The binder covers a surface of an actinomycete CoA-binding protein made up of an exposed β-strand, a helical stretch and the loops around them. Every effect on binding described here, like every structure, comes from computation and has not been measured.

Target sequence, possibly one domain of the protein: MIFSDPASVAVVGASDDPAKWGHWLARGALTGRDRRAVHLVNRGGGSVLSHPTVRSLSELAEAPELVVLAVPAAHVPAVVDEALAVGVRGFVGIPSGIDDRVIGRIREAGARLLGPNCLGVFDAATS

Starting sequence of the 89-residue minibinder: GKTFTVTDENGDELITIVVTIDKDGNVILTVTDDDGNTETFTVDPEDIIDMPDDDDAAPPAVIFKTKKRTFNLFLYLKNGLYVLSLLIL

A model of the two together, with the target as the first chain:
Amino acid sequence: MIFSDPASVAVVGASDDPAKWGHWLARGALTGRDRRAVHLVNRGGGSVLSHPTVRSLSELAEAPELVVLAVPAAHVPAVVDEALAVGVRGFVGIPSGIDDRVIGRIREAGARLLGPNCLGVFDAATS
Amino acid sequence: GKTFTVTDENGDELITIVVTIDKDGNVILTVTDDDGNTETFTVDPEDIIDMPDDDDAAPPAVIFKTKKRTFNLFLYLKNGLYVLSLLIL
């Protein structure tokens, strides 16, 4: 199952900035690098979390099985189009507000998109 | 405390998260996997803020790793309540 045990993961929007989703998702993905190939994608290049980055998904020798979209919603359409073109079939979407037409393109390609799961809410007072 | 159970698509338990709040207001996350491995994480209430307006900004996160999966737990405020959200990689 590509969402539960992917052979490769690319985090698009990987960042050293701890205020960004791409920071925490890159850290999380890197914890699994003994189990799978992990790619960090950052348009600016260089390193993130002392790991080398590629500037785009098309620089990878093989399509990753799973792409984590840790970029603003406005950037998602272009990343999805590039990912689908190289053969990616699994997406994890972080931002709210991903355009419904992009979601439609993912489904039409036979790919799947998942988002974060809200487990629940609780009172700030002692429960 | 409050308990959240995370299951896979077949309903099999992956992890259990027990949330408690101590006398100083710290949020304590105790995460246990299906093998009984347990980790405890303490989140300072000053770090728990409203979800940022920037759509690539992240709330405070905790990372719990099992043999097969990484669980990214996010803790933030919404309408005066703590919200716990999860992304599995």

In the starting model, the binder's last strand pairs with target strand Asn117–Phe122 through the backbones of binder Tyr82, Leu84 and Leu86. A binder loop spanning residues 51–61 lies around target Lys20, Trp21 and Trp24, and the binder's fifth and sixth strands face the helical stretch that continues to target Arg35. Each design is made from, and compared with, the best one so far, called the template. Changes always refer to binder residues.

Design 1 combines L84N and S85V and is far less likely to bind, by the model. In the template, binder Leu84 hydrogen-bonds to the backbone of target Leu119 and Gly120 and rests against the Leu119 side chain, while binder Ser85 only grazes the same strand. The variant has no reliable placement on the target. Putting a polar asparagine into a hydrophobic contact is a plausible cause, although the two changes are not separated.

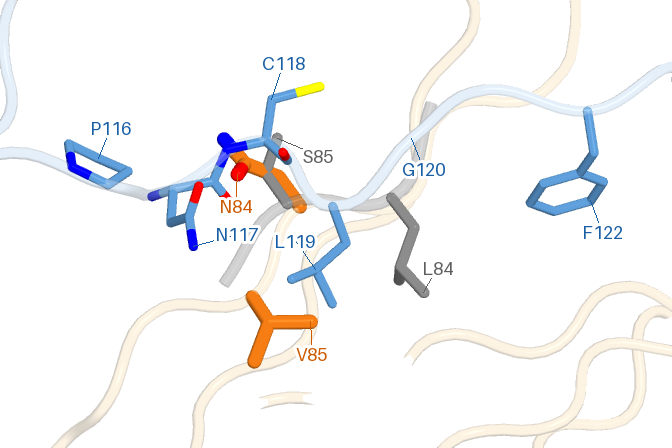
L84N and S85V, laid onto the template's pose beside target Pro116–Gly120 and Phe122, with old side chains gray, new ones orange and target residues blue. These views use one predicted model apiece and draw its polar contacts as dashes; the text follows the consensus of the predictions, so the two can differ.

With D56Y, K68Y, L81I and Y82I, design 2 is less likely to bind in the model, which cannot settle on a pose for it. Binder Asp56 had formed a salt bridge with target Lys20 and fitted against Pro72, where tyrosine may be too bulky. Binder Leu81 and Tyr82 had covered target Val121–Ala124, whereas loop residue Lys68 had hardly reached target Arg35 and Arg36. The loss cannot be assigned to any one change.

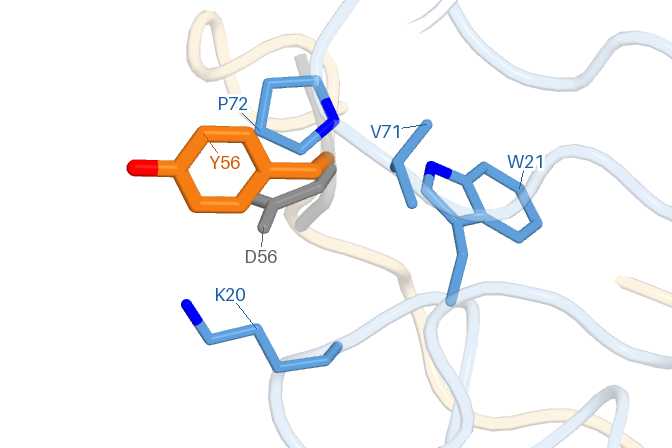
D56Y with target Lys20, Trp21, Val71 and Pro72.

S85G alone, in design 3, lowers the predicted likelihood of binding. The light contact of serine with target Asn117–Leu119 shrinks to a touch on Asn117, and binder Met51 comes away from target Trp21. Since the serine contributes little directly, the cost may lie in glycine's flexibility, which is poorly suited to a strand that must pair with another.

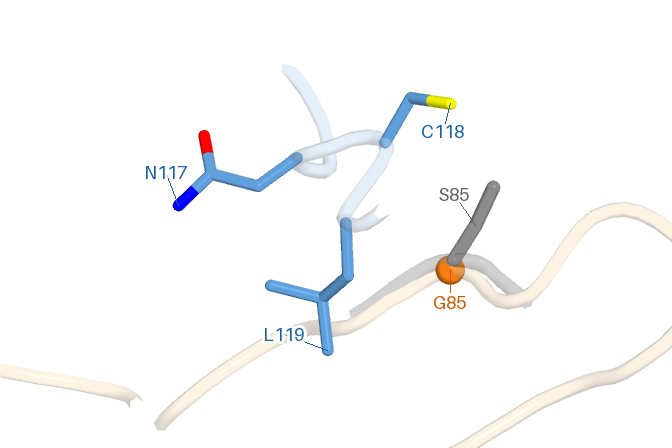
S85G beside target Asn117, Cys118 and Leu119.

Design 4 carries E46K and N72T, and the model finds it more likely to bind. Binder position 46, in a loop, has no lasting target contact with either side chain. Thr72, in the sixth strand, brushes target Trp24 and Gly28 much as asparagine did. Elsewhere, binder Leu81 gains target Phe122, while binder Lys2 and Leu87 lose contacts with Val121 and Leu25, respectively. These shifts do not clearly explain the gain, though threonine's preference for strands may help. Both changes enter the template.

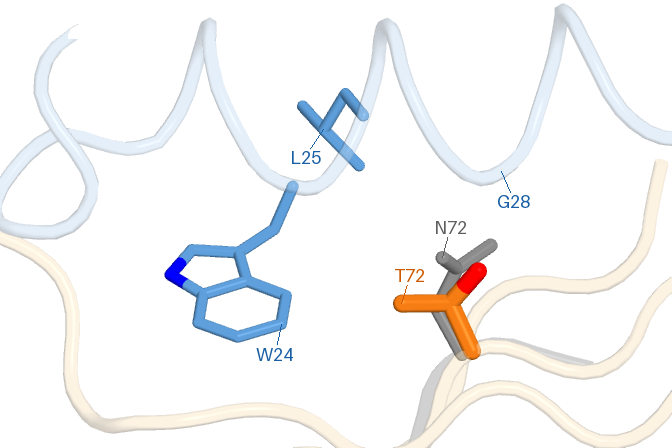
N72T facing target Trp24, Leu25 and Gly28.

The pair F4G and D54T makes design 5 less likely to bind, by the model. Phe4, in the binder's first strand, had lain across target Leu119, Gly120 and Phe122, and glycine keeps none of this contact. Loop position 54 is clear of the target both in the current template and in the variant. The missing aromatic ring is therefore the likelier explanation.

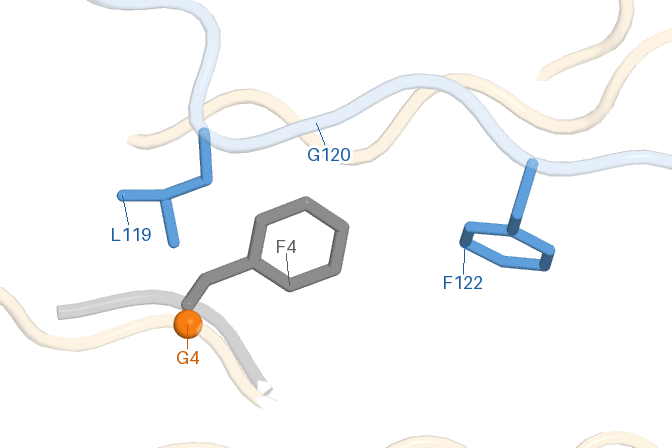
F4G over target Leu119, Gly120 and Phe122.

For design 6, with D53P and S85D, the predicted chance of binding is about the same. Binder loop position 53 stays off the target, and Asp85 skims target Asn117 and Cys118 as serine did. Binder Lys2 and Phe74 pick up contacts with target Phe122 and Trp24, respectively, without evident benefit. Position 85 appears to tolerate a small charged side chain, but the template is unchanged.

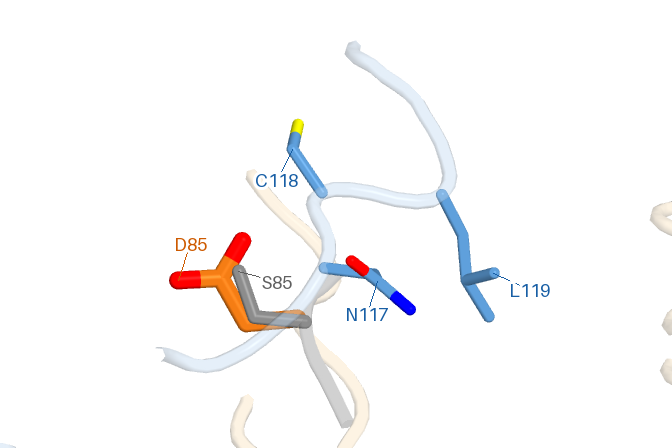
S85D next to target Asn117, Cys118 and Leu119.

Design 7, which introduces D54L and F74D, is far less likely to bind according to the model. Binder Asp54 had no stable partner on the target, but Phe74, in the sixth strand, had packed against target Trp21. No dependable pose is found for the variant. Aspartate would remove an aromatic contact and bring a charge to a hydrophobic face, which probably matters more than the accompanying loop change.

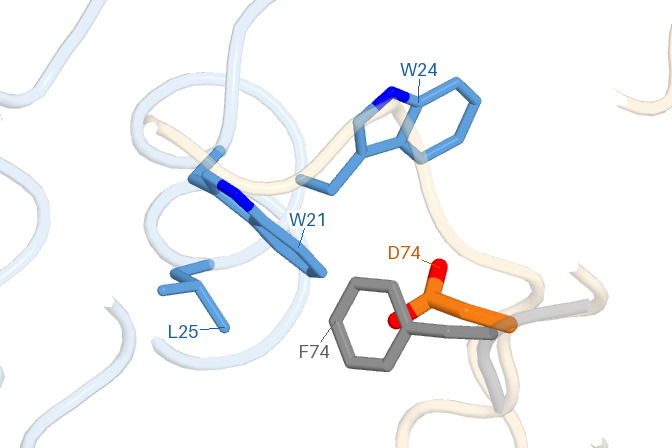
F74D, laid onto the template's pose, with target Trp21, Trp24 and Leu25.

The single change A58E leaves design 8 with a far lower predicted likelihood of binding. Binder Ala58 sits close against target Lys20 and Trp21, with its backbone hydrogen-bonded to that of Ala19. With glutamate, the position of the binder becomes uncertain. Although the neighboring lysine might seem to invite an acidic partner, the result suggests that this snug part of the loop cannot accommodate a longer, charged side chain.

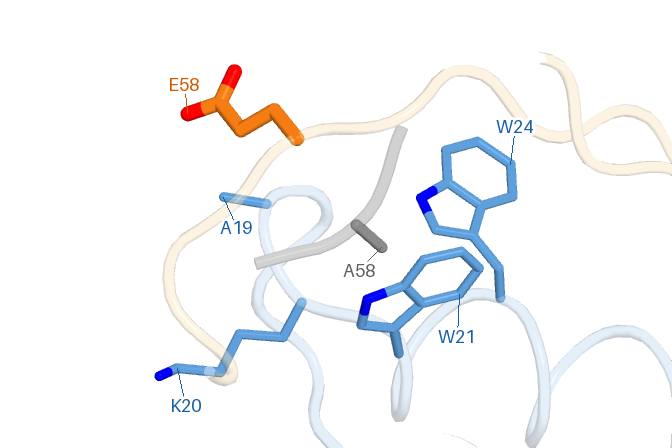
A58E among target Ala19, Lys20, Trp21 and Trp24.

Design 9 makes the changes I17V and V83L and is about as likely to bind as the template, by the model. Shortening binder residue 17, in the second strand, removes only a marginal contact with target Leu119. Leu83 lies against target Val121 just as valine did, so either aliphatic residue seems adequate. A backbone hydrogen bond from binder Leu89 to target Arg35 also disappears. Neither change is kept.

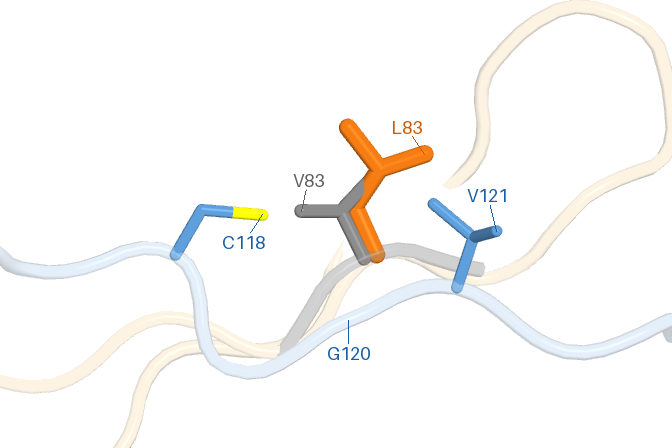
V83L with target Cys118, Gly120 and Val121.

G1H and L86M, in design 10, leave the modelled likelihood of binding essentially level. At the binder's amino terminus, His1 turns a faint contact with target Ser127 into a backbone hydrogen bond, and binder Met51 now reaches target Pro95. Met86 preserves both the backbone bond to target Asn117 and the packing against Leu119, consistent with a position that depends more on its main chain than on a particular side chain. The template stands.

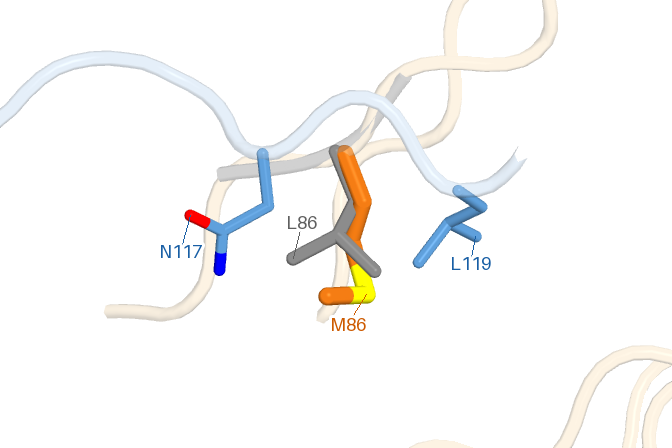
L86M beside target Asn117 and Leu119.

Design 11 combines I21V, M51E, D56N and P60Q, and by the model is neither more nor less likely to bind. Binder Val21 has a looser hold on target Ala124 than isoleucine had, Glu51 gives up target Trp21, and Gln60 loses a slight touch on target Trp24. Binder Asn56 forfeits the salt bridge to target Lys20 but retains its packing there and at Pro72, along with the backbone bond to Trp21. The charge at position 56 thus appears dispensable. These changes are not carried forward.

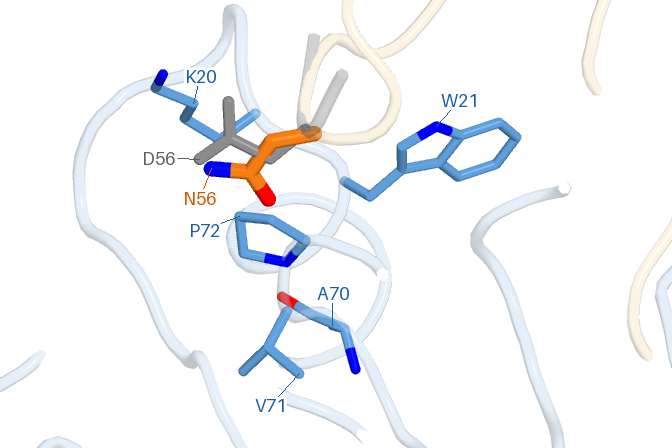
D56N with target Lys20, Trp21 and Ala70–Pro72.

With D55S, R69H, S85V and L86A, design 12 is more likely to bind, by the model. Binder loop residues 55 and 69 touch the target only lightly before and after. Val85 packs against target Pro116, which serine did not do, and Ala86 maintains the backbone bond to target Asn117 and the contact with Leu119. Binder Thr72 and Phe74 also close on target Trp24, and binder Leu87 regains Leu25. A hydrophobic, strand-favoring valine could account for the gain, though it is not isolated, and its presence here points to L84N as the trouble in design 1. All four changes join the template.

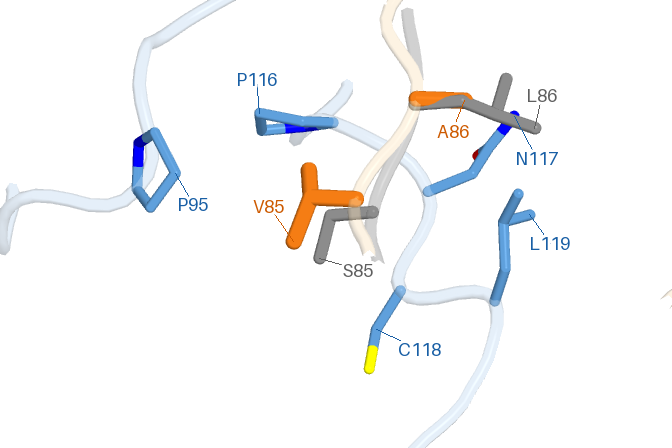
L86A and S85V along target Pro116–Leu119, near Pro95.

V6W, the only change in design 13, raises the predicted likelihood of binding. Position 6, in the binder's first strand, contacts target Leu119 with either residue, but the broad indole ring presumably covers the leucine more fully. Farther away, binder Ile63 gains target Gly28 and Thr31, and the backbone of binder Thr66 bonds to target Arg35. Binder Asp56 leaves target Lys20, salt bridge included, and binder Lys65 loses its hydrogen bond to target Thr31. This design becomes the template.

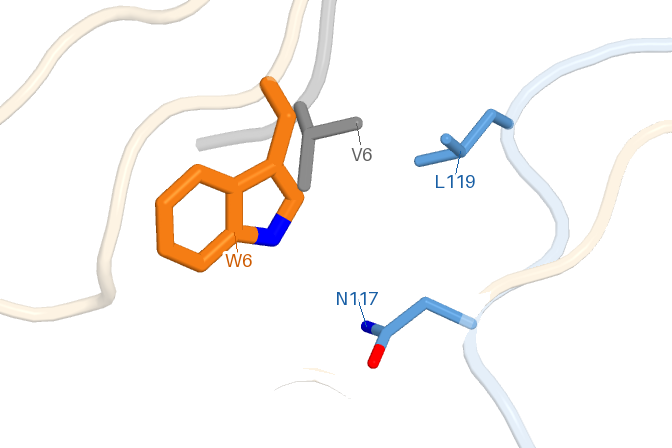
V6W against target Asn117 and Leu119.

Design 14, bearing K2N and I88S, is far less likely to bind in the model. Binder Lys2 had lain against target Phe122, and the shorter asparagine does not. Binder Ile88 had packed on target Asn117, whereas serine turns to target Ser4 and hydrogen-bonds to its backbone. Nearby, binder Leu87 loses target Val68, and Leu89 moves from target Pro6 to Leu25 and Ala29. The new polar bond apparently fails to offset the lost packing and the displaced strand end.

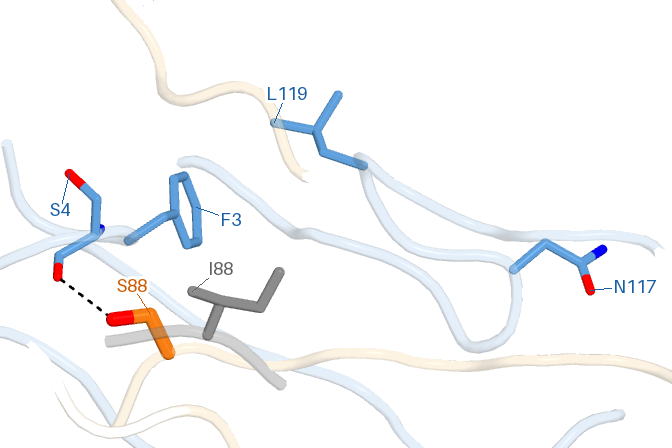
I88S with target Phe3, Ser4, Asn117 and Leu119.

The model rates design 15, with P52G and P59S, far less likely to bind. Binder position 52 has no regular target contact in either form, but Pro59 had rested on target Trp21, and serine does not. Binder Ala61 also loses target Trp24, and Ile63 slips from Arg27 and Gly28 toward Trp24. Proline both stiffens a loop and stacks well on aromatic rings, so either effect may be involved. A new salt bridge between binder Glu9 and target Arg112 does not rescue the design.

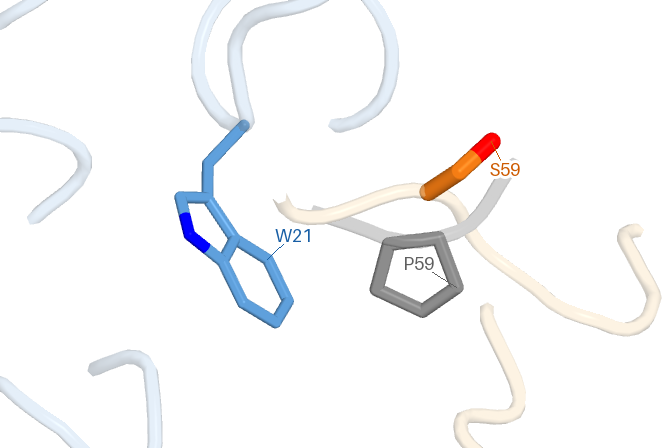
P59S beside target Trp21.

In design 16, T70M makes binding less likely, by the model. Thr70, in the binder's sixth strand, packs against target Thr31 and hydrogen-bonds to Arg35. Methionine keeps Thr31 and reaches Gly28 but loses the hydrogen bond, and binder Leu81 and Leu89 let go of target Phe122 and Pro6, respectively. A short hydroxyl-bearing residue seems to suit this polar end of the helical stretch better than extra hydrophobic bulk.

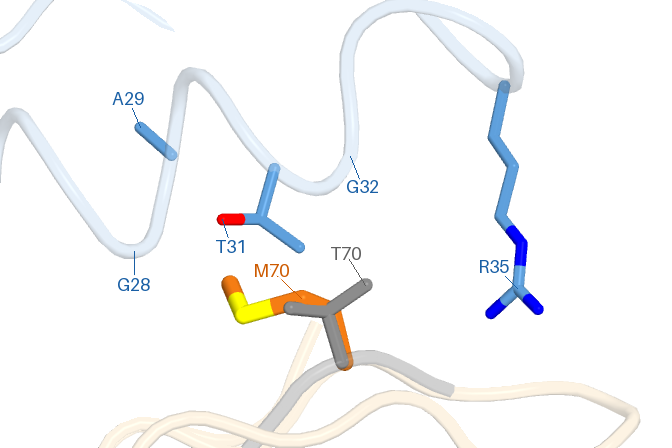
T70M facing target Gly28, Ala29, Thr31, Gly32 and Arg35.

Design 17 pairs Y82F with I88F and has a lower modelled chance of binding. Binder Phe82 reproduces the tyrosine's contacts with target Phe122 and Ala124. Binder Phe88, however, leaves target Asn117 and only grazes Phe3. Binder Phe4 and Leu84 both lose target Leu119, including the backbone bond made by Leu84. The larger ring at position 88 may loosen the strand pairing, although a role for the missing tyrosine hydroxyl cannot be excluded.

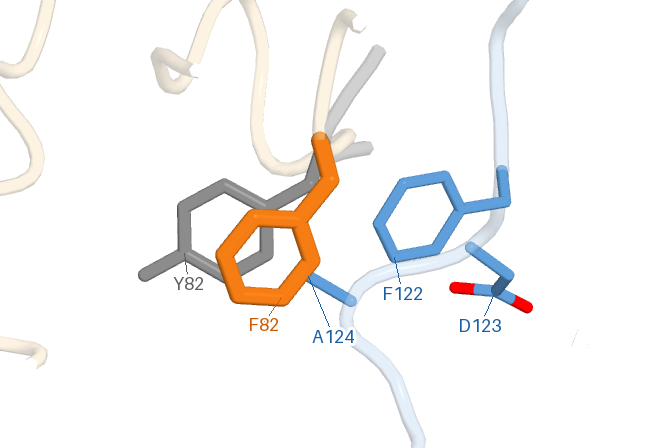
Y82F with target Phe122, Asp123 and Ala124.

K2N, L81I, L87K and L89F together make design 18 far less likely to bind, by the model. Binder Asn2 again misses target Phe122, and Ile81 no longer reaches target Asp123. Binder Lys87 bonds to the backbone of target Gly93 but loses Val68 and brings a charge alongside hydrophobic Leu25 and Val92. Binder Phe89 trades target Pro6 and Leu66 for Val9, Leu25, Ala29 and Val68. Binder Pro59 and Thr70 also lose target Trp21 and Arg35, respectively. The lysine in a nonpolar site is a reasonable suspect, but so is K2N, shared with design 14.

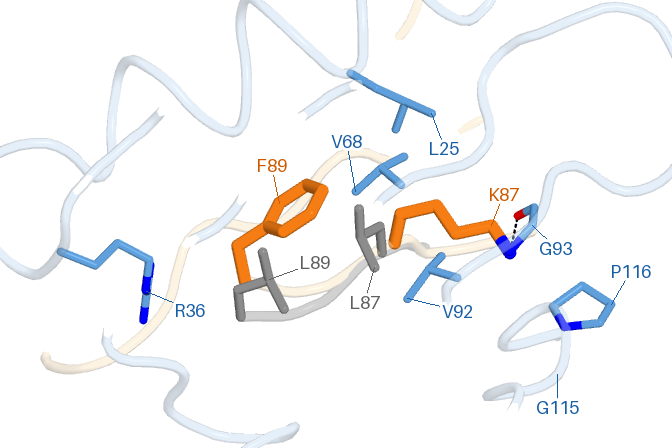
L89F and L87K among target Leu25, Arg36, Val68, Val92, Gly93, Gly115 and Pro116.

The best design overall is design 13, which carries V6W, E46K, D55S, R69H, N72T, S85V and L86A. By the model, it is far more likely to bind than the starting design, and its interface is predicted with confidence.

Its sequence is: GKTFTWTDENGDELITIVVTIDKDGNVILTVTDDDGNTETFTVDPKDIIDMPDDSDAAPPAVIFKTKKHTFTLFLYLKNGLYVLVALIL

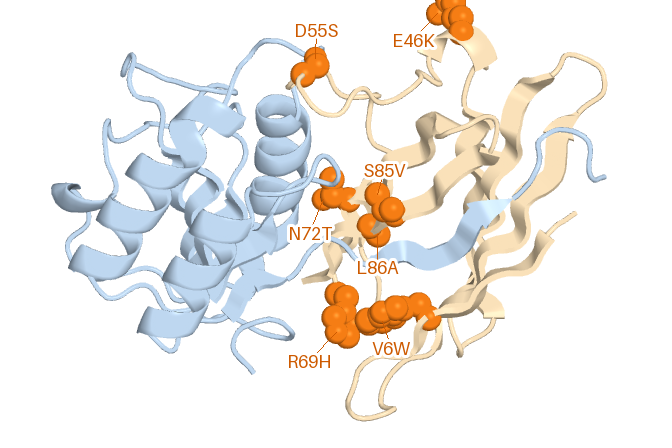
The whole final complex, with the target pale blue, the binder pale orange and side chains that differ from the start as orange spheres.

The predictions favor a binder that pairs with target strand Asn117–Phe122 through the backbones of residues 82, 84 and 86 and covers it with hydrophobic side chains. These include Phe4, Trp6 and Leu84 around target Leu119, and Val85 against target Pro116. Position 86 can be as small as alanine. The end of this binder strand fares best with aliphatic Leu87, Ile88 and Leu89, and Lys2 is worth retaining against target Phe122, though none of these is tested alone. Around target Trp21, the model prefers a small Ala58, a rigid Pro59 and an aromatic Phe74, and at target Arg35 it prefers the short, polar Thr70. Salt bridges to target Lys20 appear optional. The changes to avoid, on these predictions, are glycine in the contacting strands, polar or charged residues in the hydrophobic contacts, glutamate at position 58, and replacement of isoleucine 88 by serine or phenylalanine.